Researcher: The target is a tail assembly protein from Vibrio.

Target sequence: MAFQFSPQDRMITVYHLCELGTLLGGSDMLIEAHTGLPAMSTHIKPPPQQAGKTCRFTGTQWEYVIDYRGKRAYCKDRNGEDYDITALGPLPDTHTLLVPAPMDQWDDTAGTWVVNVALKKQALTETEITWQRQQVAKVEEAINHYQQDRAIPEHYSNLRVTTFTDDQYYQLLQDRKRLVDYVKHPDFPECGRPTLSGWV

Starting minibinder: SSNMTKEEVLEKMKSMSLEKQRAAMEVMEEVGKEFGINFEPSPSPFAQLLEVLLAHYGKRMIPVFEKAMEYVDKYYN

Backbone model:
Amino acid sequence: MAFQFSPQDRMITVYHLCELGTLLGGSDMLIEAHTGLPAMSTHIKPPPQQAGKTCRFTGTQWEYVIDYRGKRAYCKDRNGEDYDITALGPLPDTHTLLVPAPMDQWDDTAGTWVVNVALKKQALTETEITWQRQQVAKVEEAINHYQQDRAIPEHYSNLRVTTFTDDQYYQLLQDRKRLVDYVKHPDFPECGRPTLSGWV
Amino acid sequence: SSNMTKEEVLEKMKSMSLEKQRAAMEVMEEVGKEFGINFEPSPSPFAQLLEVLLAHYGKRMIPVFEKAMEYVDKYYN
């Protein structure tokens, strides 16, 4: 509805627009007699606010527009780029608002992120091989020191570097066996870490 | 006493996160009533509305912004 001029000053609620017609907000303004509205404004009240939308004035009426500004768009292709949303309207089909976990891949049928099982298994395999290698190194060092100490005659016993008992030594041998068998297990890396004696 | 210019007020608003801008605008809406300034912001963009309000209300808008920022800086810092 067109704004009609008045022979009298009036206080009118005016709705301000950006250059593209998007609603900025309303304010009460004095409109002087025989004058029109300020530039880039309307007296027509916008429809009620809706979550995820803003209003754009067409020149005669308001329309709702999808408004995700301030949110981040995540690329469904993990090699693609995410971006911060600054434009109005729906996201392109290449992106989603749903936040992925590090090992996720997009499933178009489910319409959501799902775990990349192969990638997760590969990462776990690498982690468990590294752990096992570190444990074997500790255990073998202790075994080697015990064996070297056994070669030292009693009258030179102050040159020994370990205090392991014979029972502890055999527990270290068992630890080594369990670690070697761990990476050979048919269900490795998902079979669970072996229980070790704790002497190292 | 106001120490900021219109340009400084606008640059301060633009420099803040969107969350802080929203908080400032909400407090400005309430504080503005004390100064006889009635407005209702759209959820965003807040800096563009502030520019319009500064153009319309001029120097009256500066103490509204300064008073609002005293609260916002304490709460959101």

Modeller: Every structure and binding outcome here is a computed prediction, with nothing measured in an assay.

Researcher: What happens with leucine in place of the binder's Asn38 and alanine in place of Val52?

Modeller: That variant is expected to be a much weaker binder. Asn38, on the binder's strand, forms a backbone hydrogen bond with target Asp28, while Val52, in the third helix, rests against target His16. Alanine would offer His16 less surface, but the variant cannot be placed reliably, so the cause is uncertain.

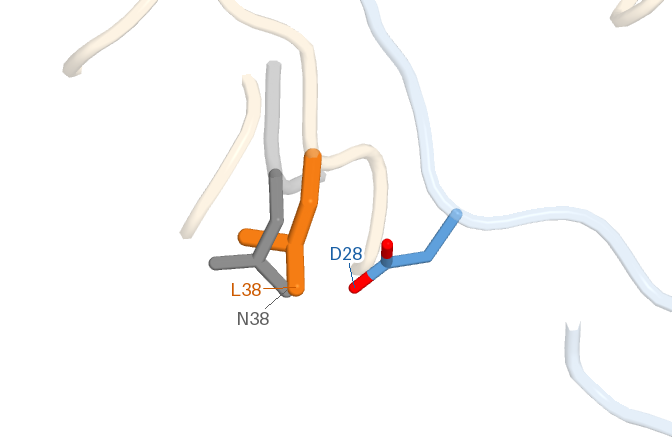
Leucine in place of Asn38 near Asp28, with the old side chain gray, the new one orange and target residues blue. Only one of the repeated predictions is pictured each time, with dashes for its possible hydrogen bonds; the text counts only contacts that most of the models share.

Researcher: And alanine in place of Ser42, with phenylalanine in place of Ala55?

Modeller: The pair is computed to be favorable, and this becomes the working design. In the binder's loop, alanine gives up serine's hydrogen bond to target Leu23 but still touches Leu23 and Leu24 and keeps the backbone bond to Leu24. A small nonpolar group plausibly suits those leucines. Position 55 has no lasting target contact either way, while binder Tyr57 gains packing and a hydrogen bond with target Ser27. Neither mutation can be credited alone.

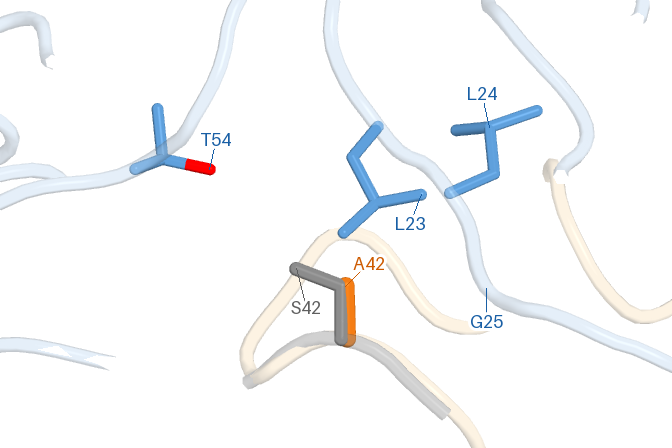
Alanine in place of Ser42, with target Leu23, Leu24, Gly25 and Thr54.

Researcher: What about serine in place of Val52 and lysine in place of His56?

Modeller: They are predicted to be strongly deleterious, leaving no dependable pose. Val52 meets target His16, and His56, further along the helix, lies against target Met29 and Pro38. A hydroxyl and a flexible charged chain may be poor substitutes for that packing.

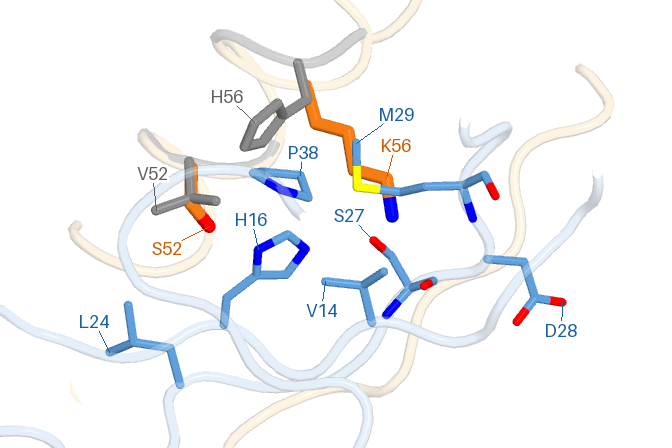
Serine in place of Val52 and lysine in place of His56, overlaid on the earlier pose near target His16, Met29 and Pro38.

Researcher: Suppose the helix has phenylalanine in place of Leu49 and arginine in place of Leu53.

Modeller: This is computed to be highly unfavorable, and its placement is uncertain. Leu49 covers target Leu24 and Gly25, whereas Leu53 only grazes target Ser27. Arginine may disrupt a nonpolar spot at the interface's edge, though this variant cannot separate the mutations.

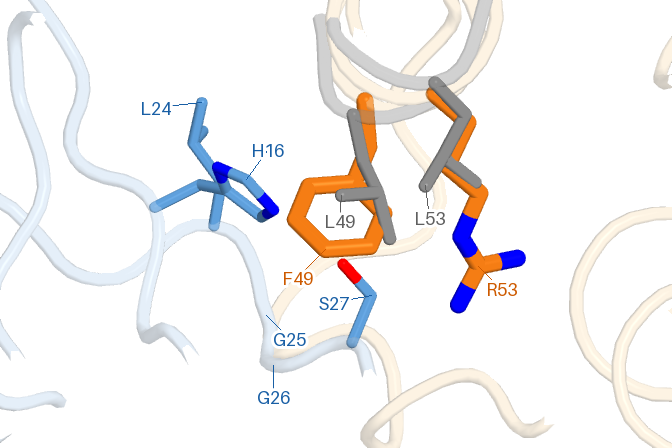
Phenylalanine in place of Leu49 and arginine in place of Leu53, overlaid on the earlier pose near target Leu24, Gly25 and Ser27.

Researcher: How does isoleucine fare in place of both Leu49 and Val52?

Modeller: It is expected to give a far weaker binder, without a trustworthy pose. Both positions stay hydrophobic, so shape may be the issue. Isoleucine branches closer to the backbone than leucine, which could matter against target Leu24 and Gly25, and it is bulkier than valine beside target His16.

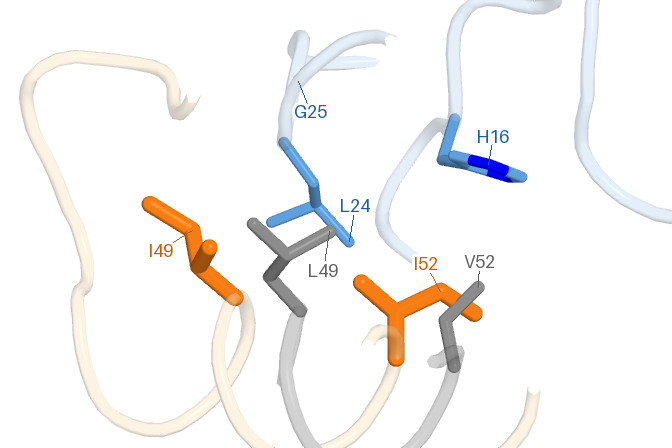
Isoleucine in place of Leu49 and Val52, with target His16, Leu24 and Gly25.

Researcher: What about asparagine in place of Glu40 and tryptophan in place of Tyr57?

Modeller: The combination is predicted to be neutral, so the working design stands. Strand position 40 bonds to target Gly26 through its backbone, which asparagine preserves. Tryptophan loses tyrosine's hydrogen bonds to target Ser27 and Asp28 and merely brushes Asp28, suggesting those bonds are dispensable.

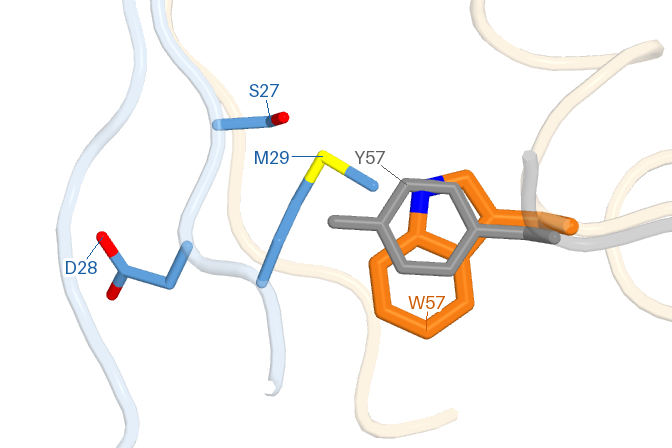
Tryptophan in place of Tyr57, with target Ser27, Asp28 and Met29.

Researcher: And leucine in place of Asn38, this time with valine in place of His56?

Modeller: A much weaker binder is expected. Leucine retains the backbone bond and packing with target Asp28, while valine reaches target Met29 but no longer Pro38. The shorter reach may contribute, as may a nonpolar side chain beside an aspartate.

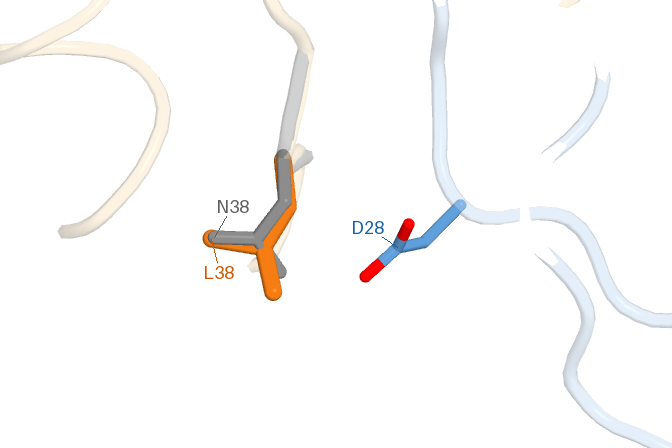
Leucine in place of Asn38, beside target Asp28.

Researcher: What comes of tyrosine in place of Pro45 and methionine in place of His56?

Modeller: Together they are computed to be unfavorable. Loop position 45 trades contact with target Leu24 for packing and a hydrogen bond with target Arg69. Methionine keeps target Met29 and Pro38 and adds His16, but binder Tyr57 loses its hold on target Ser27. The new contacts evidently do not compensate, perhaps because proline also stiffens the loop.

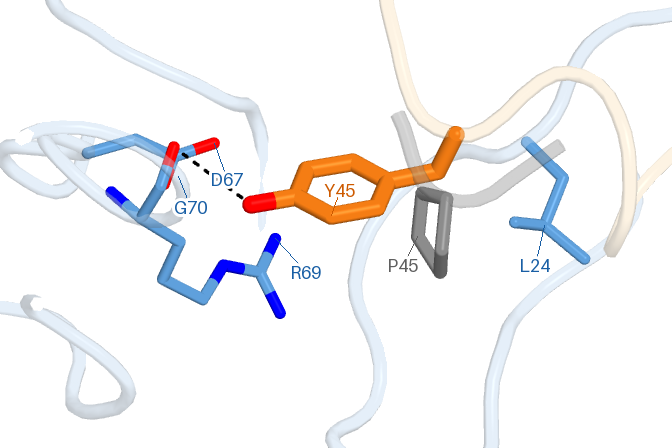
Tyrosine in place of Pro45, with target Leu24, Asp67, Arg69 and Gly70.

Researcher: Consider proline in place of Ala42 and isoleucine in place of Leu49.

Modeller: That is predicted to be severely deleterious, and the binder adopts a different pose. Position 42 loses its backbone bond to target Leu24 and meets target Cys18 instead, while isoleucine hardly reaches Leu24. Proline has no backbone amide hydrogen to donate, which could explain the lost bond.

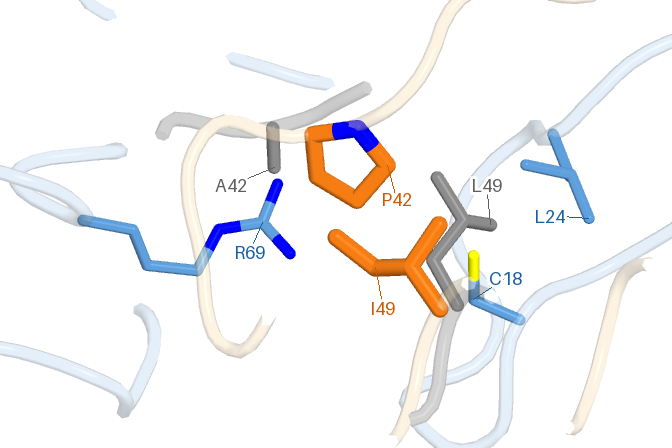
Proline in place of Ala42 and isoleucine in place of Leu49, with the old binder overlaid on the new pose near target Cys18, Leu24 and Arg69.

Researcher: What about serine in place of Gln48 and isoleucine in place of Tyr57?

Modeller: The variant is expected to be a far weaker binder and has no credible placement. Gln48, in the helix, leans on target Leu24, and Tyr57 lies against target Ser27. Serine may be too short, and isoleucine may miss the packing a flat ring provides.

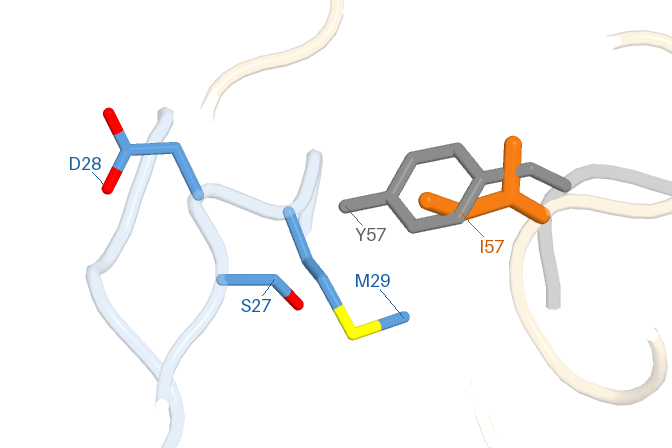
Isoleucine in place of Tyr57, overlaid on the earlier pose near target Ser27, Asp28 and Met29.

Researcher: And lysine in place of Gln48, with glutamine in place of Tyr57?

Modeller: These are computed to be very unfavorable, again without a reliable pose. Lysine is long enough to reach target Leu24, and glutamine can form hydrogen bonds. Losing the ring beside target Ser27 is therefore a plausible cause, though lysine is not cleared.

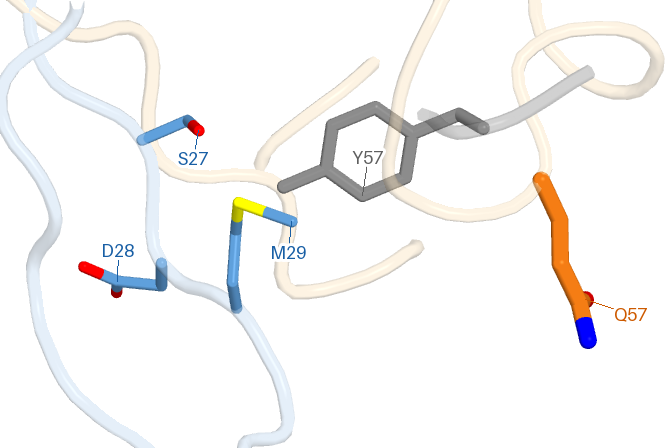
Glutamine in place of Tyr57, overlaid on the earlier pose near target Ser27, Asp28 and Met29.

Researcher: How do leucine in place of Phe39 and methionine in place of Leu49 compare?

Modeller: They are predicted to be neutral. On the strand, leucine only skims target Gly26 and Ser27, where phenylalanine lies firmly against Ser27. Methionine keeps target Leu24 and Gly25 and extends to His16 and Gly26. Binder Asn38 and Glu40 gain contacts, but Ala42 loses its backbone bond to Leu24, so gains and losses may cancel.

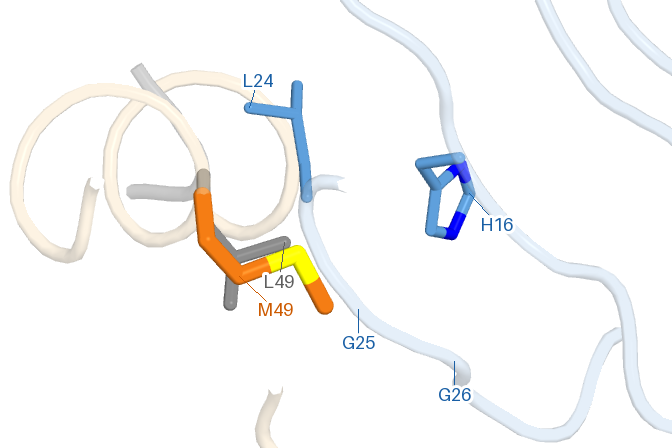
Methionine in place of Leu49, with target His16, Leu24, Gly25 and Gly26.

Researcher: What about aspartate in place of Ser44 and asparagine in place of His56?

Modeller: That gives what is expected to be a weaker binder. Loop position 44 loses its backbone hydrogen bond to target Arg69 and only brushes Leu23, with no salt bridge forming. Asparagine holds target Met29 but falls short of Pro38. Either loss could matter.

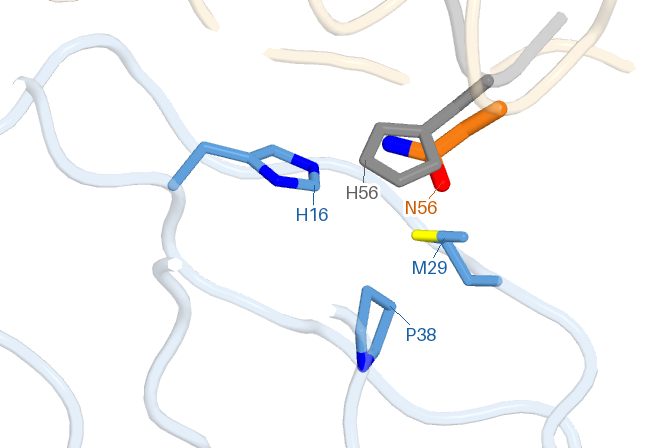
Asparagine in place of His56, with target His16, Met29 and Pro38.

Researcher: And isoleucine in place of Phe39, with arginine in place of Gln48?

Modeller: The effect is computed to be neutral. Arginine stays against target Leu24 and adds a salt bridge to target Glu19, while isoleucine makes only glancing contact with Gly26 and Ser27. Binder Asn38 and Glu40 also gain contacts. An exposed salt bridge may be worth little, or the looser strand packing may offset it.

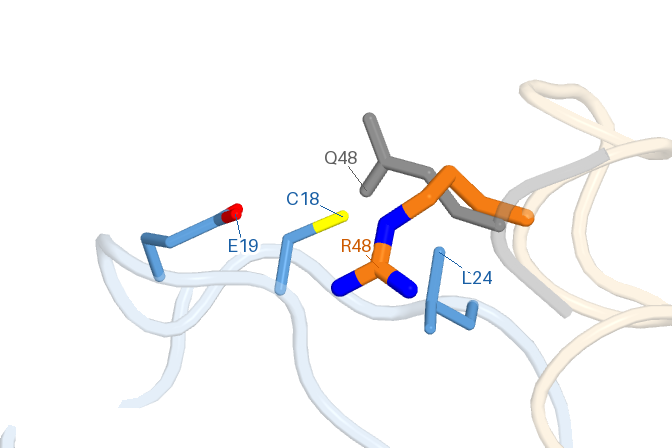
Arginine in place of Gln48, with target Cys18, Glu19 and Leu24.

Researcher: What happens with tyrosine in place of Phe39 and methionine in place of Leu49?

Modeller: This is predicted to be neutral too. Tyrosine keeps a ring against target Ser27, and methionine covers target Leu24 and Gly25 as leucine does. Binder Tyr57 loses its Ser27 contacts at no apparent net cost.

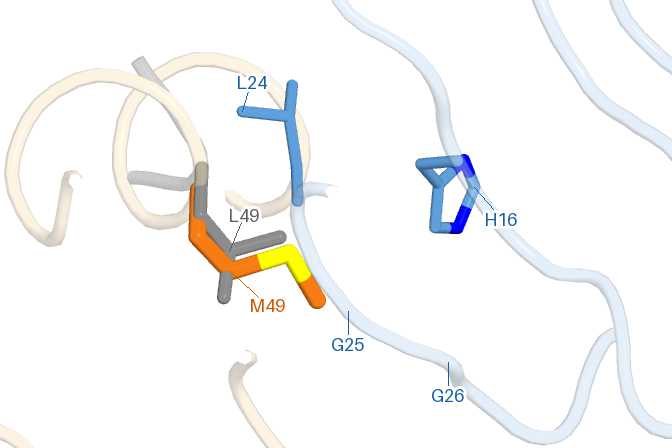
Methionine in place of Leu49, beside target His16, Leu24, Gly25 and Gly26.

Researcher: What about phenylalanine in place of both Leu49 and Tyr57?

Modeller: This variant is expected to be a stronger binder and becomes the working design. Phe49 covers target Leu24 and Gly25, and a flat ring may fit well over glycine, which has no side chain. Phe57 stays against target Ser27 without tyrosine's hydrogen bonds. The credit cannot be divided, but accepting Phe49 here points to arginine at 53 as the likelier problem in that earlier pairing.

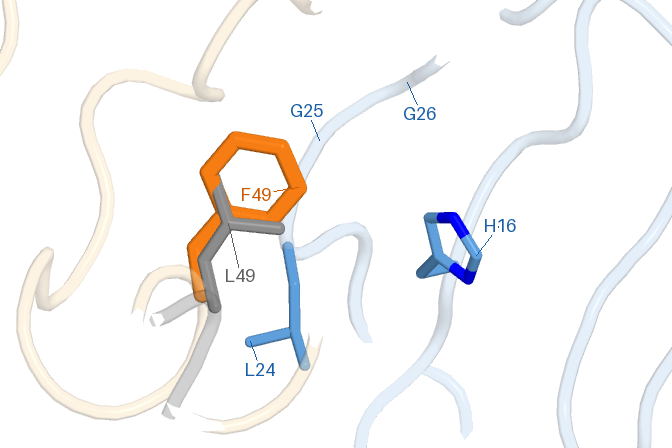
Phenylalanine in place of Leu49, with target His16, Leu24, Gly25 and Gly26.

Researcher: And asparagine in place of Glu40, with glutamate in place of Gln48?

Modeller: Both together are computed to be neutral, and neither is kept. Asparagine preserves the backbone bond to target Gly26, and glutamate, shaped much like glutamine, still meets target Leu24. Neither contact seems to depend on charge.

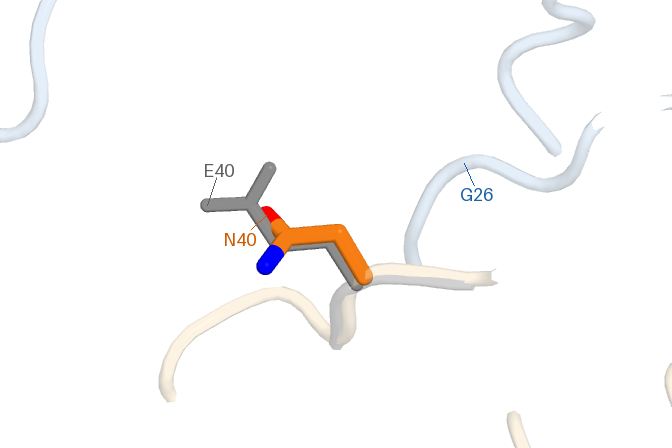
Asparagine in place of Glu40, beside target Gly26.

Researcher: What about lysine in place of Asn38 and proline in place of His56?

Modeller: They are predicted to be strongly deleterious. Lysine keeps the contacts with target Asp28, but proline loses target Pro38 and scarcely reaches Met29. Proline may also distort the helix.

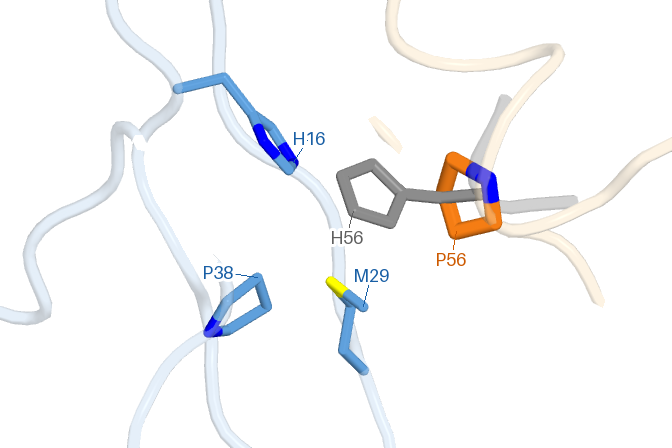
Proline in place of His56, with target His16, Met29 and Pro38.

Researcher: Which design is best overall?

Modeller: The working design, with alanine in place of Ser42 and phenylalanine in place of Leu49, Ala55 and Tyr57. It is expected to be a much stronger binder than the start, and its interface is predicted confidently.

Final sequence: SSNMTKEEVLEKMKSMSLEKQRAAMEVMEEVGKEFGINFEPAPSPFAQFLEVLLFHFGKRMIPVFEKAMEYVDKYYN

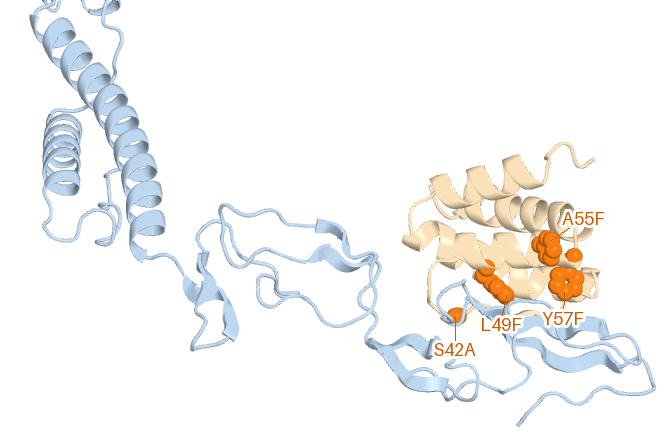
The final complex, with the target pale blue, the binder pale orange and the side chains that differ from the start as orange spheres.

Researcher: What does this target want from a binder?

Modeller: The predictions favor backbone pairing of binder positions 38, 40 and 42 with target Asp28, Gly26 and Leu24. Position 42 suits a small residue such as alanine, while 39 accepts several hydrophobic side chains and 40 needs no charge.

From the helix, they favor phenylalanine at 49 over target Leu24 and Gly25, with leucine or methionine tolerated, and an aromatic ring at 57 near target Ser27. Val52 against target His16 and His56 against target Met29 and Pro38 are best retained, as is Asn38, since every variant changing them fares worse. Position 48 accepts glutamine, glutamate or arginine beside target Leu24.

They disfavor proline at 42 or 56, isoleucine at 49, arginine at 53 and losing the ring at 57. Because the mutations come in pairs, each of these preferences is an inference.